The target is a DeoR-like protein from Bacteroidota with a helix-turn-helix domain, and the sequence shown may be only part of it.

Target: MLKGERQALILSKLQEDKKVLSSDLSMQLNVSEDTIRRDLKELASEGKLLKVHGGAIITSQNLYAYKENEIYDHDKKL

The site is mostly helical. One stretch presents Glu5, Ala8, Leu9, Ser12, Lys13 and Glu16, another presents Asp24, Leu25, Gln28 and Leu29, and loops add Met1, Leu2 and Asn30.

Starting nanobody: QVQLVETGGGLVQPGGSLRLSCTASGFNLSSKIRTWYRQAPGKQRELVAVIYPNGDTTNYTDSVRGRFTISRDNTKNMVYLQMNSLKPEDTAVYYCNVFLDRSWGQGTQVTVSS

Predicted complex (target, then binder):
């Protein structure tokens, strides 16, 4: 599988699930976790995802789905 | 939870063809990335083929590119793997799945032997 095909799969799954684990990607794509880590670093530098410990999350929707954005807006109390 | 059943495996001579089918129940999978994997004895399960929801975008592992074709029928919630020009190295249990789903079916055995 070409690097570009692998990275497109990572991004497509991230859009579906909002997060991915490096260990899952490494196992199912048959590449080292170091290879996945480099892929995630490249994609993060392009602004396509946010790296976290052990994986990646989506950029804008992660804040919405992960931190309960309605509560955040109300906690700021104008 | 998705339930996936693989069928169509068998014993075939080198150069032969098989068509695998993936039956899914419980959920509509038309929006999901669908996959085939295989596992040979003593080896890790490896990704073989991928089909995106639009049905036109496909990816393959290098060893099967040009010989295997993945396809989908969203009206029947099915995925297929057409395997042509089979080689002894293709001998494995074949599994269908949704990409990164951790639940696996029993698979279907493909044996390529002269």
């Amino acid at each position: 599988m070409l690097k570009g095909e692998r990275q497109a799969l990572i991004l497509s799954k991230l859009q579906e699930d909002k997060k991915v684990l490096s260990s899952d990607l490494s196992m199912q794509l048959n590449v080292s976790e170091d290879t996945i880590r480099r892929d995630l670093k490249e994609l993060a530098s392009e602004g396509k995802l946010l790296k976290v410990h052990g994986g990646a999350i989506i950029t804008s929707q992660n804040l919405y789905a992960y931190k309960e954005n309605e509560i955040y807006d109300h906690d700021k109390k104008l | 939870q998705v339930q996936l059943v693989e069928t169509g495996g068998g014993l075939v001579q080198p150069g032969g063809s098989l068509r695998l089918s993936c039956t899914a129940s419980g959920f509509n999978l038309s929006s999901k990335i669908r996959t085939w994997y295989r596992q040979a004895p003593g080896k890790q399960r490896e990704l073989v083929a991928v089909i995106y929801p639009n049905g036109d975008t496909t990816n393959y592992t290098d060893s099967v590119r040009g010989r295997f074709t993945i396809s989908r029928d969203n009206t029947k919630n099915m995925v297929y793997l057409q395997m042509n020009s089979l080689k002894p190295e293709d001998t494995a249990v074949y599994y269908c799945n949704v990409f990164l789903d951790r639940s696996w079916g029993q698979g279907t055995q493909v044996t390529v032997s002269s």

Numbering is sequential along each chain and follows no antibody scheme. The binder's Ile33, Val50, Tyr52 and Phe99 gather around target Leu9, while its framework reaches target Met1, Glu5, Gln28 and Asn30. All structures and binding effects here are computed, not measured. Each mutant is built on and compared with the working design, the best so far.

## Mutant 1: position 52

What does Tyr52→Leu do in CDR2?

Prediction: The modelled interaction gets weaker. The tyrosine lies against target Leu9 and Ser12, and leucine keeps hydrophobic character but gives up the ring and hydroxyl. The mutant cannot be placed reliably on the target, so its contacts are unknown. The starting nanobody remains the working design.

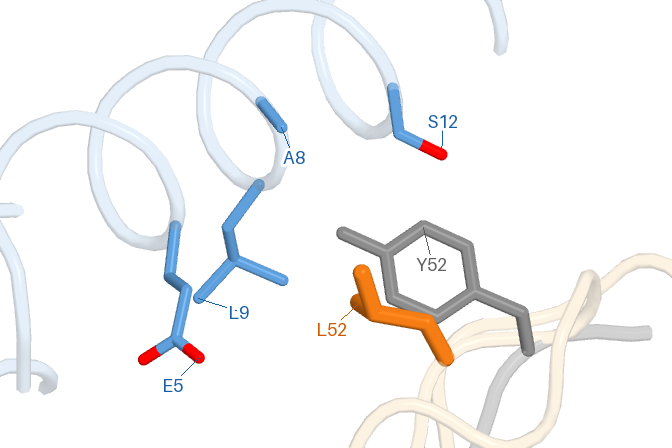
Tyr52→Leu near target Glu5, Ala8, Leu9 and Ser12, with the old side chain gray, the new one orange and target residues blue. Only one of the repeated predictions is pictured each time, with dashes for its possible hydrogen bonds; the text follows the consensus of the predictions, so the two can differ.

## Mutant 2: positions 32 and 99

How does Lys32→Arg + Phe99→Ser fare, in CDR1 and CDR3?

Prediction: The pair is predicted to destabilize the complex. Lys32 only grazes target Glu16, whereas Phe99 rests on target Leu9, Lys13 and Leu29. Losing that ring is the likelier cause, but the substitutions come together and yield no dependable binding geometry.

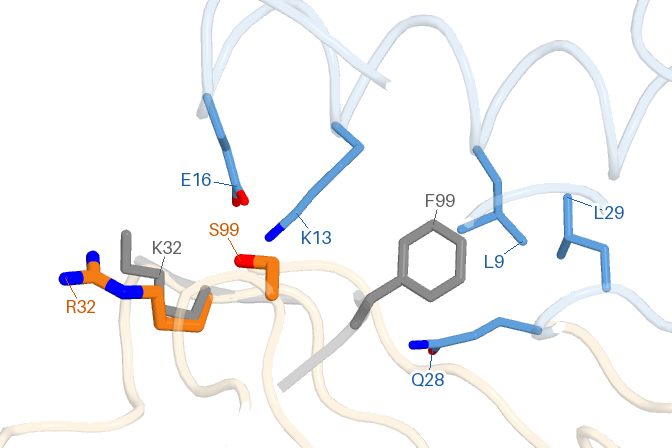
Lys32→Arg + Phe99→Ser, laid onto the working design's pose, with target Leu9, Lys13, Glu16 and Leu29.

## Mutant 3: positions 50 and 54

What follows from Val50→Phe + Asn54→Ser, both in CDR2?

Prediction: Predicted binding is weaker. Val50 touches target Leu9, and Asn54 has no lasting partner. The larger ring may be hard to accommodate in this design, though the model is too uncertain to show it.

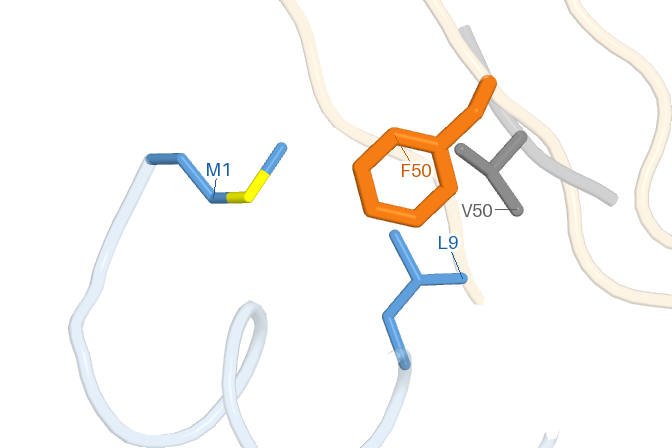
Val50→Phe beside target Met1 and Leu9.

## Mutant 4: positions 33 and 102

What about Ile33→Phe + Arg102→Lys, in CDR1 and CDR3?

Prediction: The modelled interface deteriorates. Ile33 sits against target Leu9 and Ser12, and Arg102 forms a salt bridge with target Asp24. One substitution adds bulk, and the other keeps the charge with less reach. Without a trustworthy pose, neither can be singled out.

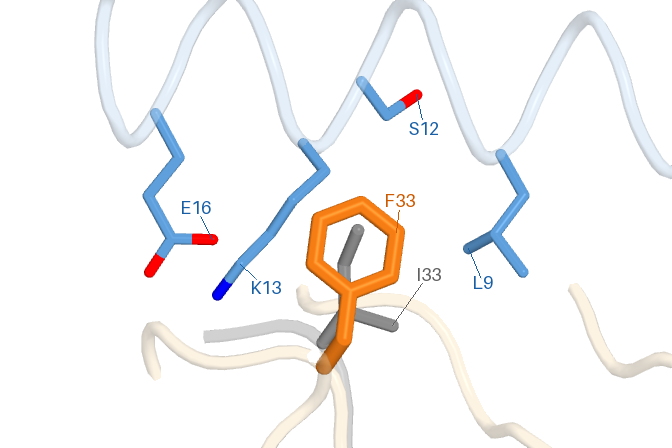
Ile33→Phe among target Leu9, Ser12, Lys13 and Glu16.

## Mutant 5: positions 50 and 100

How does the complex respond to Val50→Phe + Leu100→Ile?

Prediction: The predicted effect is negative. Leu100 in CDR3 spans target Lys13, Asp24, Leu25 and Gln28, and isoleucine moves the branch closer to the backbone. The new contacts are unresolved, but Val50→Phe, shared with mutant 3, is a suspect.

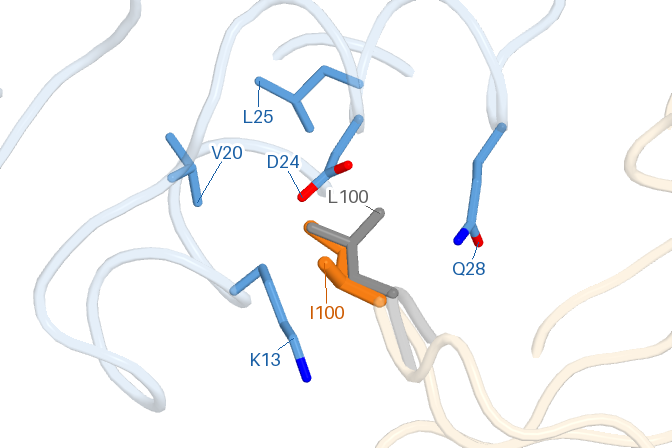
Leu100→Ile, laid onto the working design's pose, with target Lys13, Asp24, Leu25 and Gln28.

## Mutant 6: position 50

What does Val50→Phe do alone?

Prediction: Predicted binding is weaker again. Valine's contact with target Leu9 gives way to a complex with no reliable arrangement. The ring is thus enough to set the starting design back, perhaps for lack of room among these neighbours. Nothing has been carried forward.

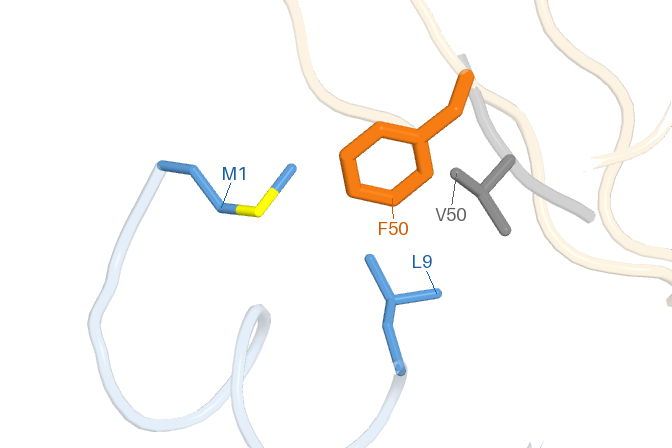
Val50→Phe alone, with target Met1 and Leu9.

## Mutant 7: positions 56 and 59

What happens with Asp56→Arg + Asn59→Gly in CDR2?

Prediction: The modelled interface improves, and both substitutions enter the working design. Position 56 reverses charge but has no stable target contact either way. Asn59 leans on target Glu5, while glycine merely brushes Glu5 and Met1.

Elsewhere, binder Leu47 gains target Met1 and binder Arg65 gains target Leu2, while binder Ile33 and Leu100 lose target Ser12 and Leu25, respectively. Removing a side chain may let the framework settle against the target's N-terminus, although the charge reversal could also contribute.

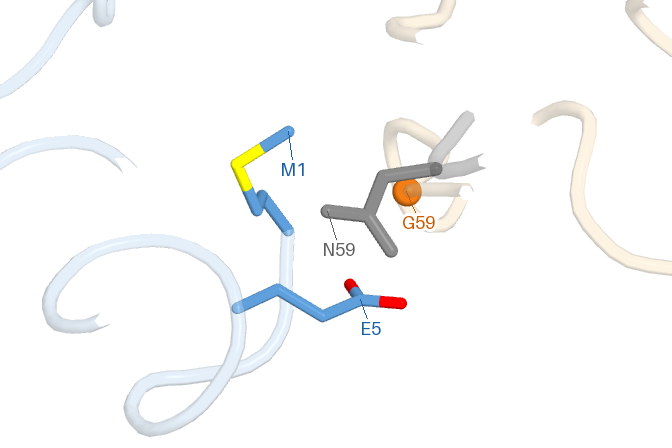
Asn59→Gly next to target Met1 and Glu5.

## Mutant 8: position 100

How does Leu100→Ile fare by itself?

Prediction: Predicted binding is about the same. Leucine touches target Lys13 and Gln28, and isoleucine keeps only Lys13, suggesting that this Gln28 contact contributes little. Leu100 stays.

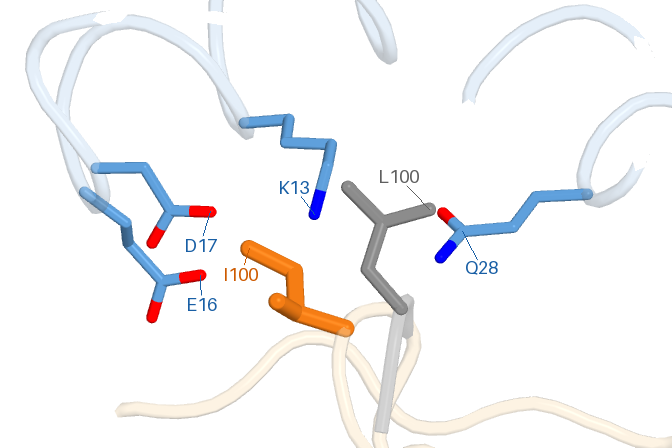
Leu100→Ile, with the old binder laid onto the new pose, near target Lys13, Glu16, Asp17 and Gln28.

## Mutant 9: positions 99 and 100

What comes of Phe99→Arg + Leu100→Ile in CDR3?

Prediction: The modelled interaction gets much weaker, and no convincing pose remains. Since Leu100→Ile alone is neutral, arginine is the probable cause. It puts a positive charge where the ring meets target Leu9 and Leu29, next to the target's own positive Lys13.

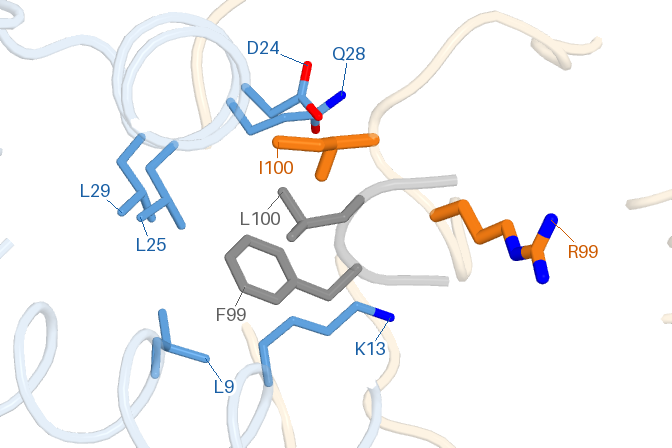
Phe99→Arg + Leu100→Ile, laid onto the working design's pose, with target Leu9, Lys13, Gln28 and Leu29.

## Mutant 10: position 52

What does Tyr52→Leu do in the current working design?

Prediction: Predicted binding is much stronger, and Leu52 is carried forward. Tyrosine's hydrogen bond to the backbone of target Leu9 goes, but leucine still covers Leu9 and Ser12 and adds Ala8. Binder Ile33 gains target Ser12 and Lys13, and the backbone of binder Tyr60 hydrogen-bonds to target Glu5.

The smaller side chain may let the helix seat more closely. This same substitution is unfavorable in mutant 1, so its benefit depends on Arg56, Gly59 or both.

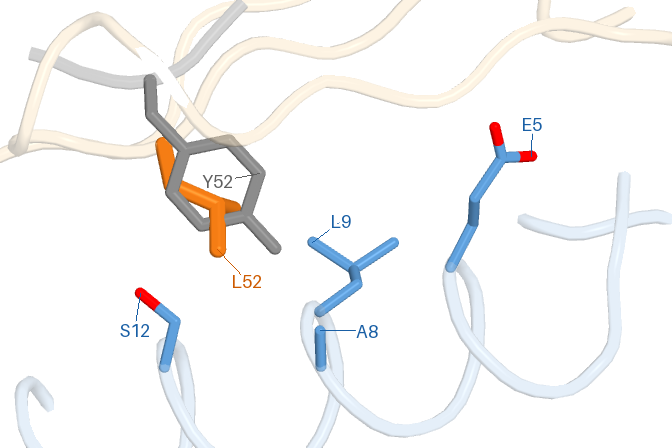
Tyr52→Leu against target Glu5, Ala8, Leu9 and Ser12.

## Mutant 11: positions 59 and 99

Where does Gly59→Leu + Phe99→Gln lead?

Prediction: The pair is predicted to destabilize the complex greatly. Phe99 now contacts target Leu9, Lys13, Leu25, Gln28 and Leu29, a largely hydrophobic surface that probably suits polar glutamine poorly. Leucine also adds bulk where Gly59 skims target Met1 and Glu5. The mutant's placement is uncertain, and either change could be responsible.

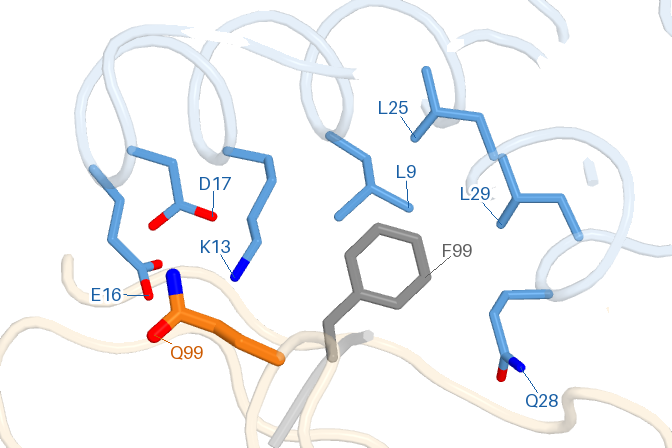
Phe99→Gln, laid onto the working design's pose, with target Leu9, Lys13, Leu25, Gln28 and Leu29.

## Mutant 12: positions 31 and 52

What is the effect of Ser31→Asp + Leu52→Val, in CDR1 and CDR2?

Prediction: The modelled interface deteriorates sharply. Valine keeps target Ser12 but loses Ala8 and Leu9, and the hydrogen bond from binder Tyr60 to target Glu5 disappears. Valine seems too short. Position 31 only grazes target Glu16 before and after, though aspartate could add some charge repulsion.

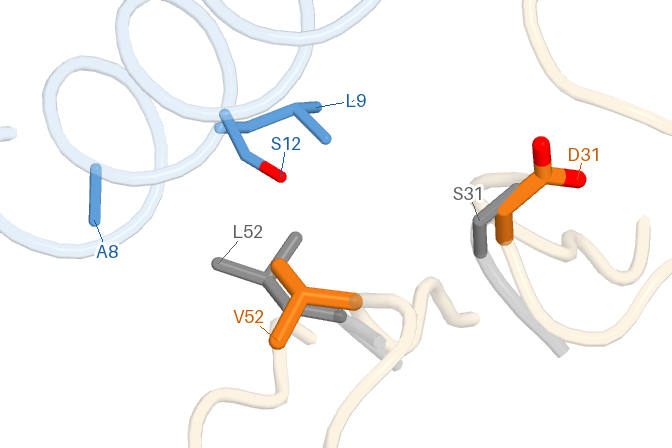
Ser31→Asp + Leu52→Val, with target Ala8, Leu9 and Ser12.

## Mutant 13: positions 33 and 100

How does Ile33→Ser + Leu100→Tyr turn out?

Prediction: The predicted effect is strongly negative. Ile33 covers target Leu9, Ser12 and Lys13, whereas serine hardly reaches the first two. Tyrosine keeps leucine's partners and adds target Leu25, but binder Phe99 loses its backbone hydrogen bond to target Lys13.

New contacts from binder Lys32, Leu47 and Tyr60 do not compensate. Lost hydrophobic packing at position 33 is a plausible cause, though tyrosine may share the blame.

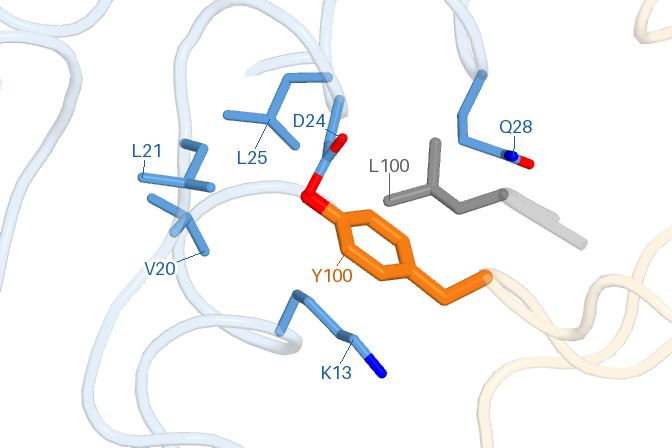
Leu100→Tyr near target Lys13, Asp24, Leu25 and Gln28.

## Mutant 14: position 100

With Leu52 in place, what does Leu100→Ile do?

Prediction: The modelled interaction is essentially unchanged. Both isomers lie against target Lys13, Asp24 and Gln28, so the position of the branch appears to matter little. The working design keeps leucine.

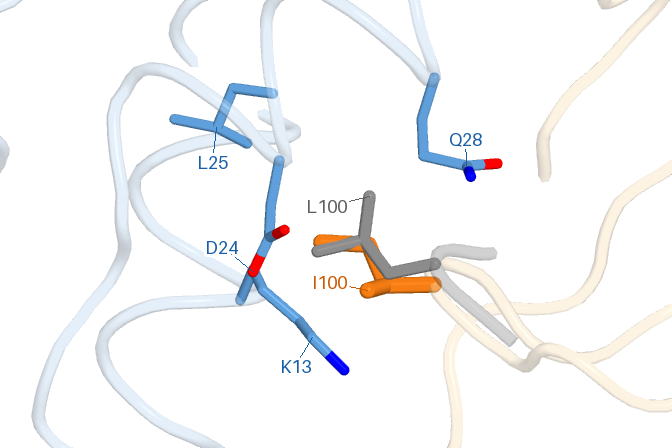
Leu100→Ile beside target Lys13, Asp24, Leu25 and Gln28.

## Mutant 15: positions 33 and 99

What results from Ile33→Leu + Phe99→Met?

Prediction: Predicted binding is far weaker. Methionine holds target Leu9 and Leu29 but lets go of Lys13, Leu25 and Gln28. Leu33 loses target Ser12 and gains a backbone hydrogen bond to target Glu16.

Binder Lys32 also loses a salt bridge with that glutamate, and binder Leu52 comes off target Ala8 and Leu9. Both new residues are hydrophobic, so shape seems to matter at one or both positions.

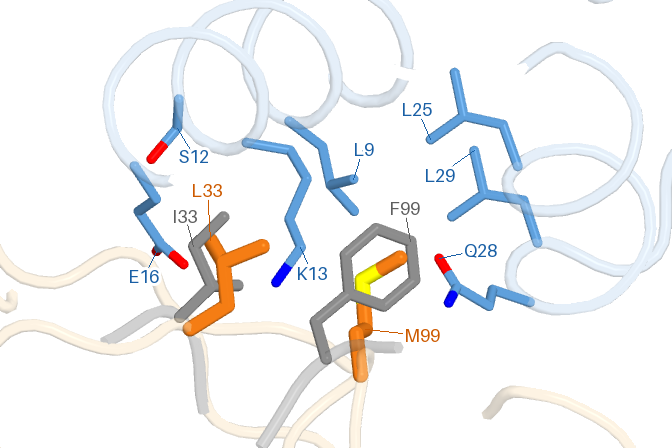
Ile33→Leu + Phe99→Met among target Leu9, Ser12, Lys13, Glu16, Leu25, Gln28 and Leu29.

## Mutant 16: position 101

What does Asp101→Ser do in CDR3?

Prediction: The predicted effect is neutral. Neither residue engages the target consistently, which probably explains why removing the charge matters so little. Asp101 stays.

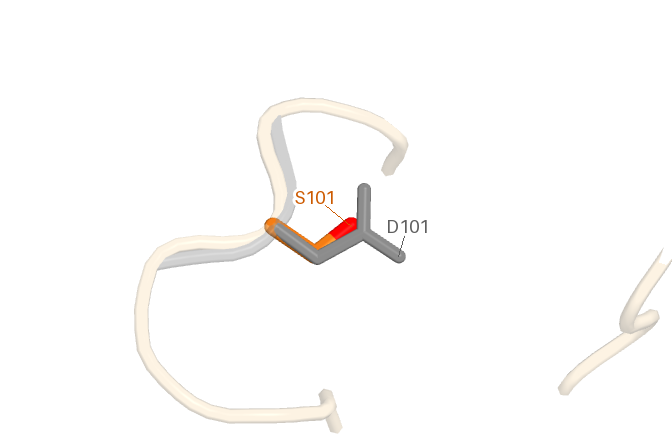
Asp101→Ser, with no target residue close enough to be drawn.

## Mutant 17: position 52

How does Leu52→Trp fare?

Prediction: The modelled interaction gets far weaker. Tryptophan still touches target Ala8 and Leu9 and even hydrogen-bonds to Ser12. However, binder Ile33 loses target Ser12 and Lys13, and the salt bridge from binder Lys32 to target Glu16 breaks. The bulky ring may hold CDR1 away from the helix.

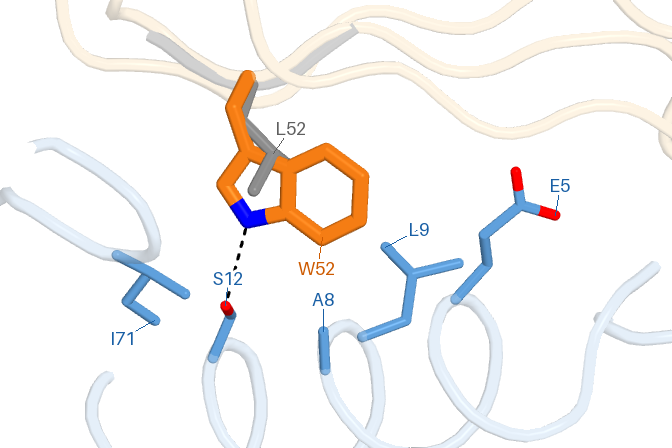
Leu52→Trp, with the old binder laid onto the new pose, near target Glu5, Ala8, Leu9 and Ser12.

## Mutant 18: position 50

What does Val50→Phe do in the current working design?

Prediction: It is predicted to stabilize the complex, and it is kept. Valine reaches only target Leu9, while phenylalanine extends to Met1 and Glu5 too, although binder Leu52 loses target Ala8. The contrast with mutants 3, 5 and 6 suggests that the smaller binder residues at 52 and 59 make room for the ring.

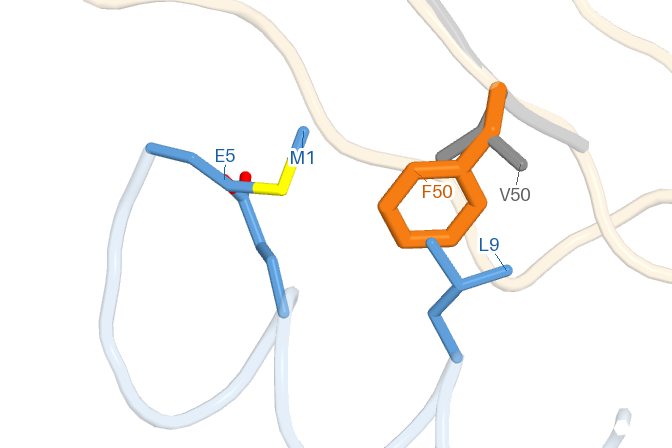
Val50→Phe against target Met1, Glu5 and Leu9.

## What this target wants

The best design carries Val50→Phe + Tyr52→Leu + Asp56→Arg + Asn59→Gly. Its interface is modelled with confidence, and its predicted binding is much stronger than the starting nanobody's.

Final design: QVQLVETGGGLVQPGGSLRLSCTASGFNLSSKIRTWYRQAPGKQRELVAFILPNGRTTGYTDSVRGRFTISRDNTKNMVYLQMNSLKPEDTAVYYCNVFLDRSWGQGTQVTVSS

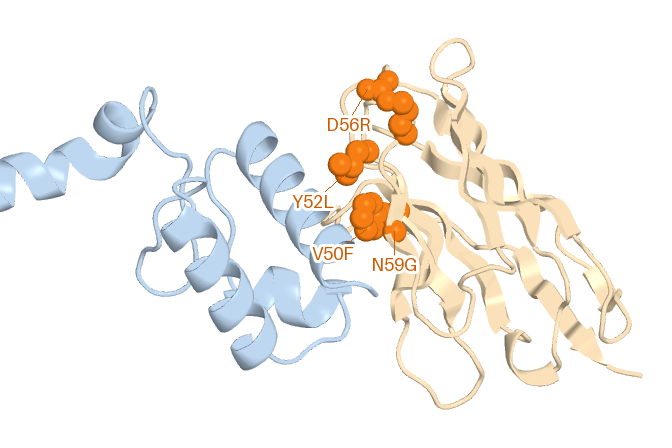
The whole final complex, target pale blue and binder pale orange, with side chains that differ from the start as orange spheres.

The predictions favor a closely fitted hydrophobic cluster around target Leu9: binder Ile33, Phe50, Leu52 and Phe99. Every mutant that replaces the branched Ile33 or the aromatic Phe99 fares worse, though each carries a second substitution. Leucine at 52 and phenylalanine at 50 are favored only after earlier CDR2 changes, so a rejected substitution can deserve another look once its surroundings change.

Around this cluster, the favored model keeps salt bridges from binder Lys32 and Arg65 to target Glu16 and Glu5, plus framework hydrogen bonds to target Met1, Glu5, Gln28 and Asn30. Binder position 100 accepts leucine or isoleucine, and 101 aspartate or serine.

The predictions argue against polar or charged residues in the cluster, against treating its hydrophobic side chains as interchangeable, and against tryptophan, and probably valine, at 52. They favor side chains that reach the helix while leaving their neighbours' contacts largely intact.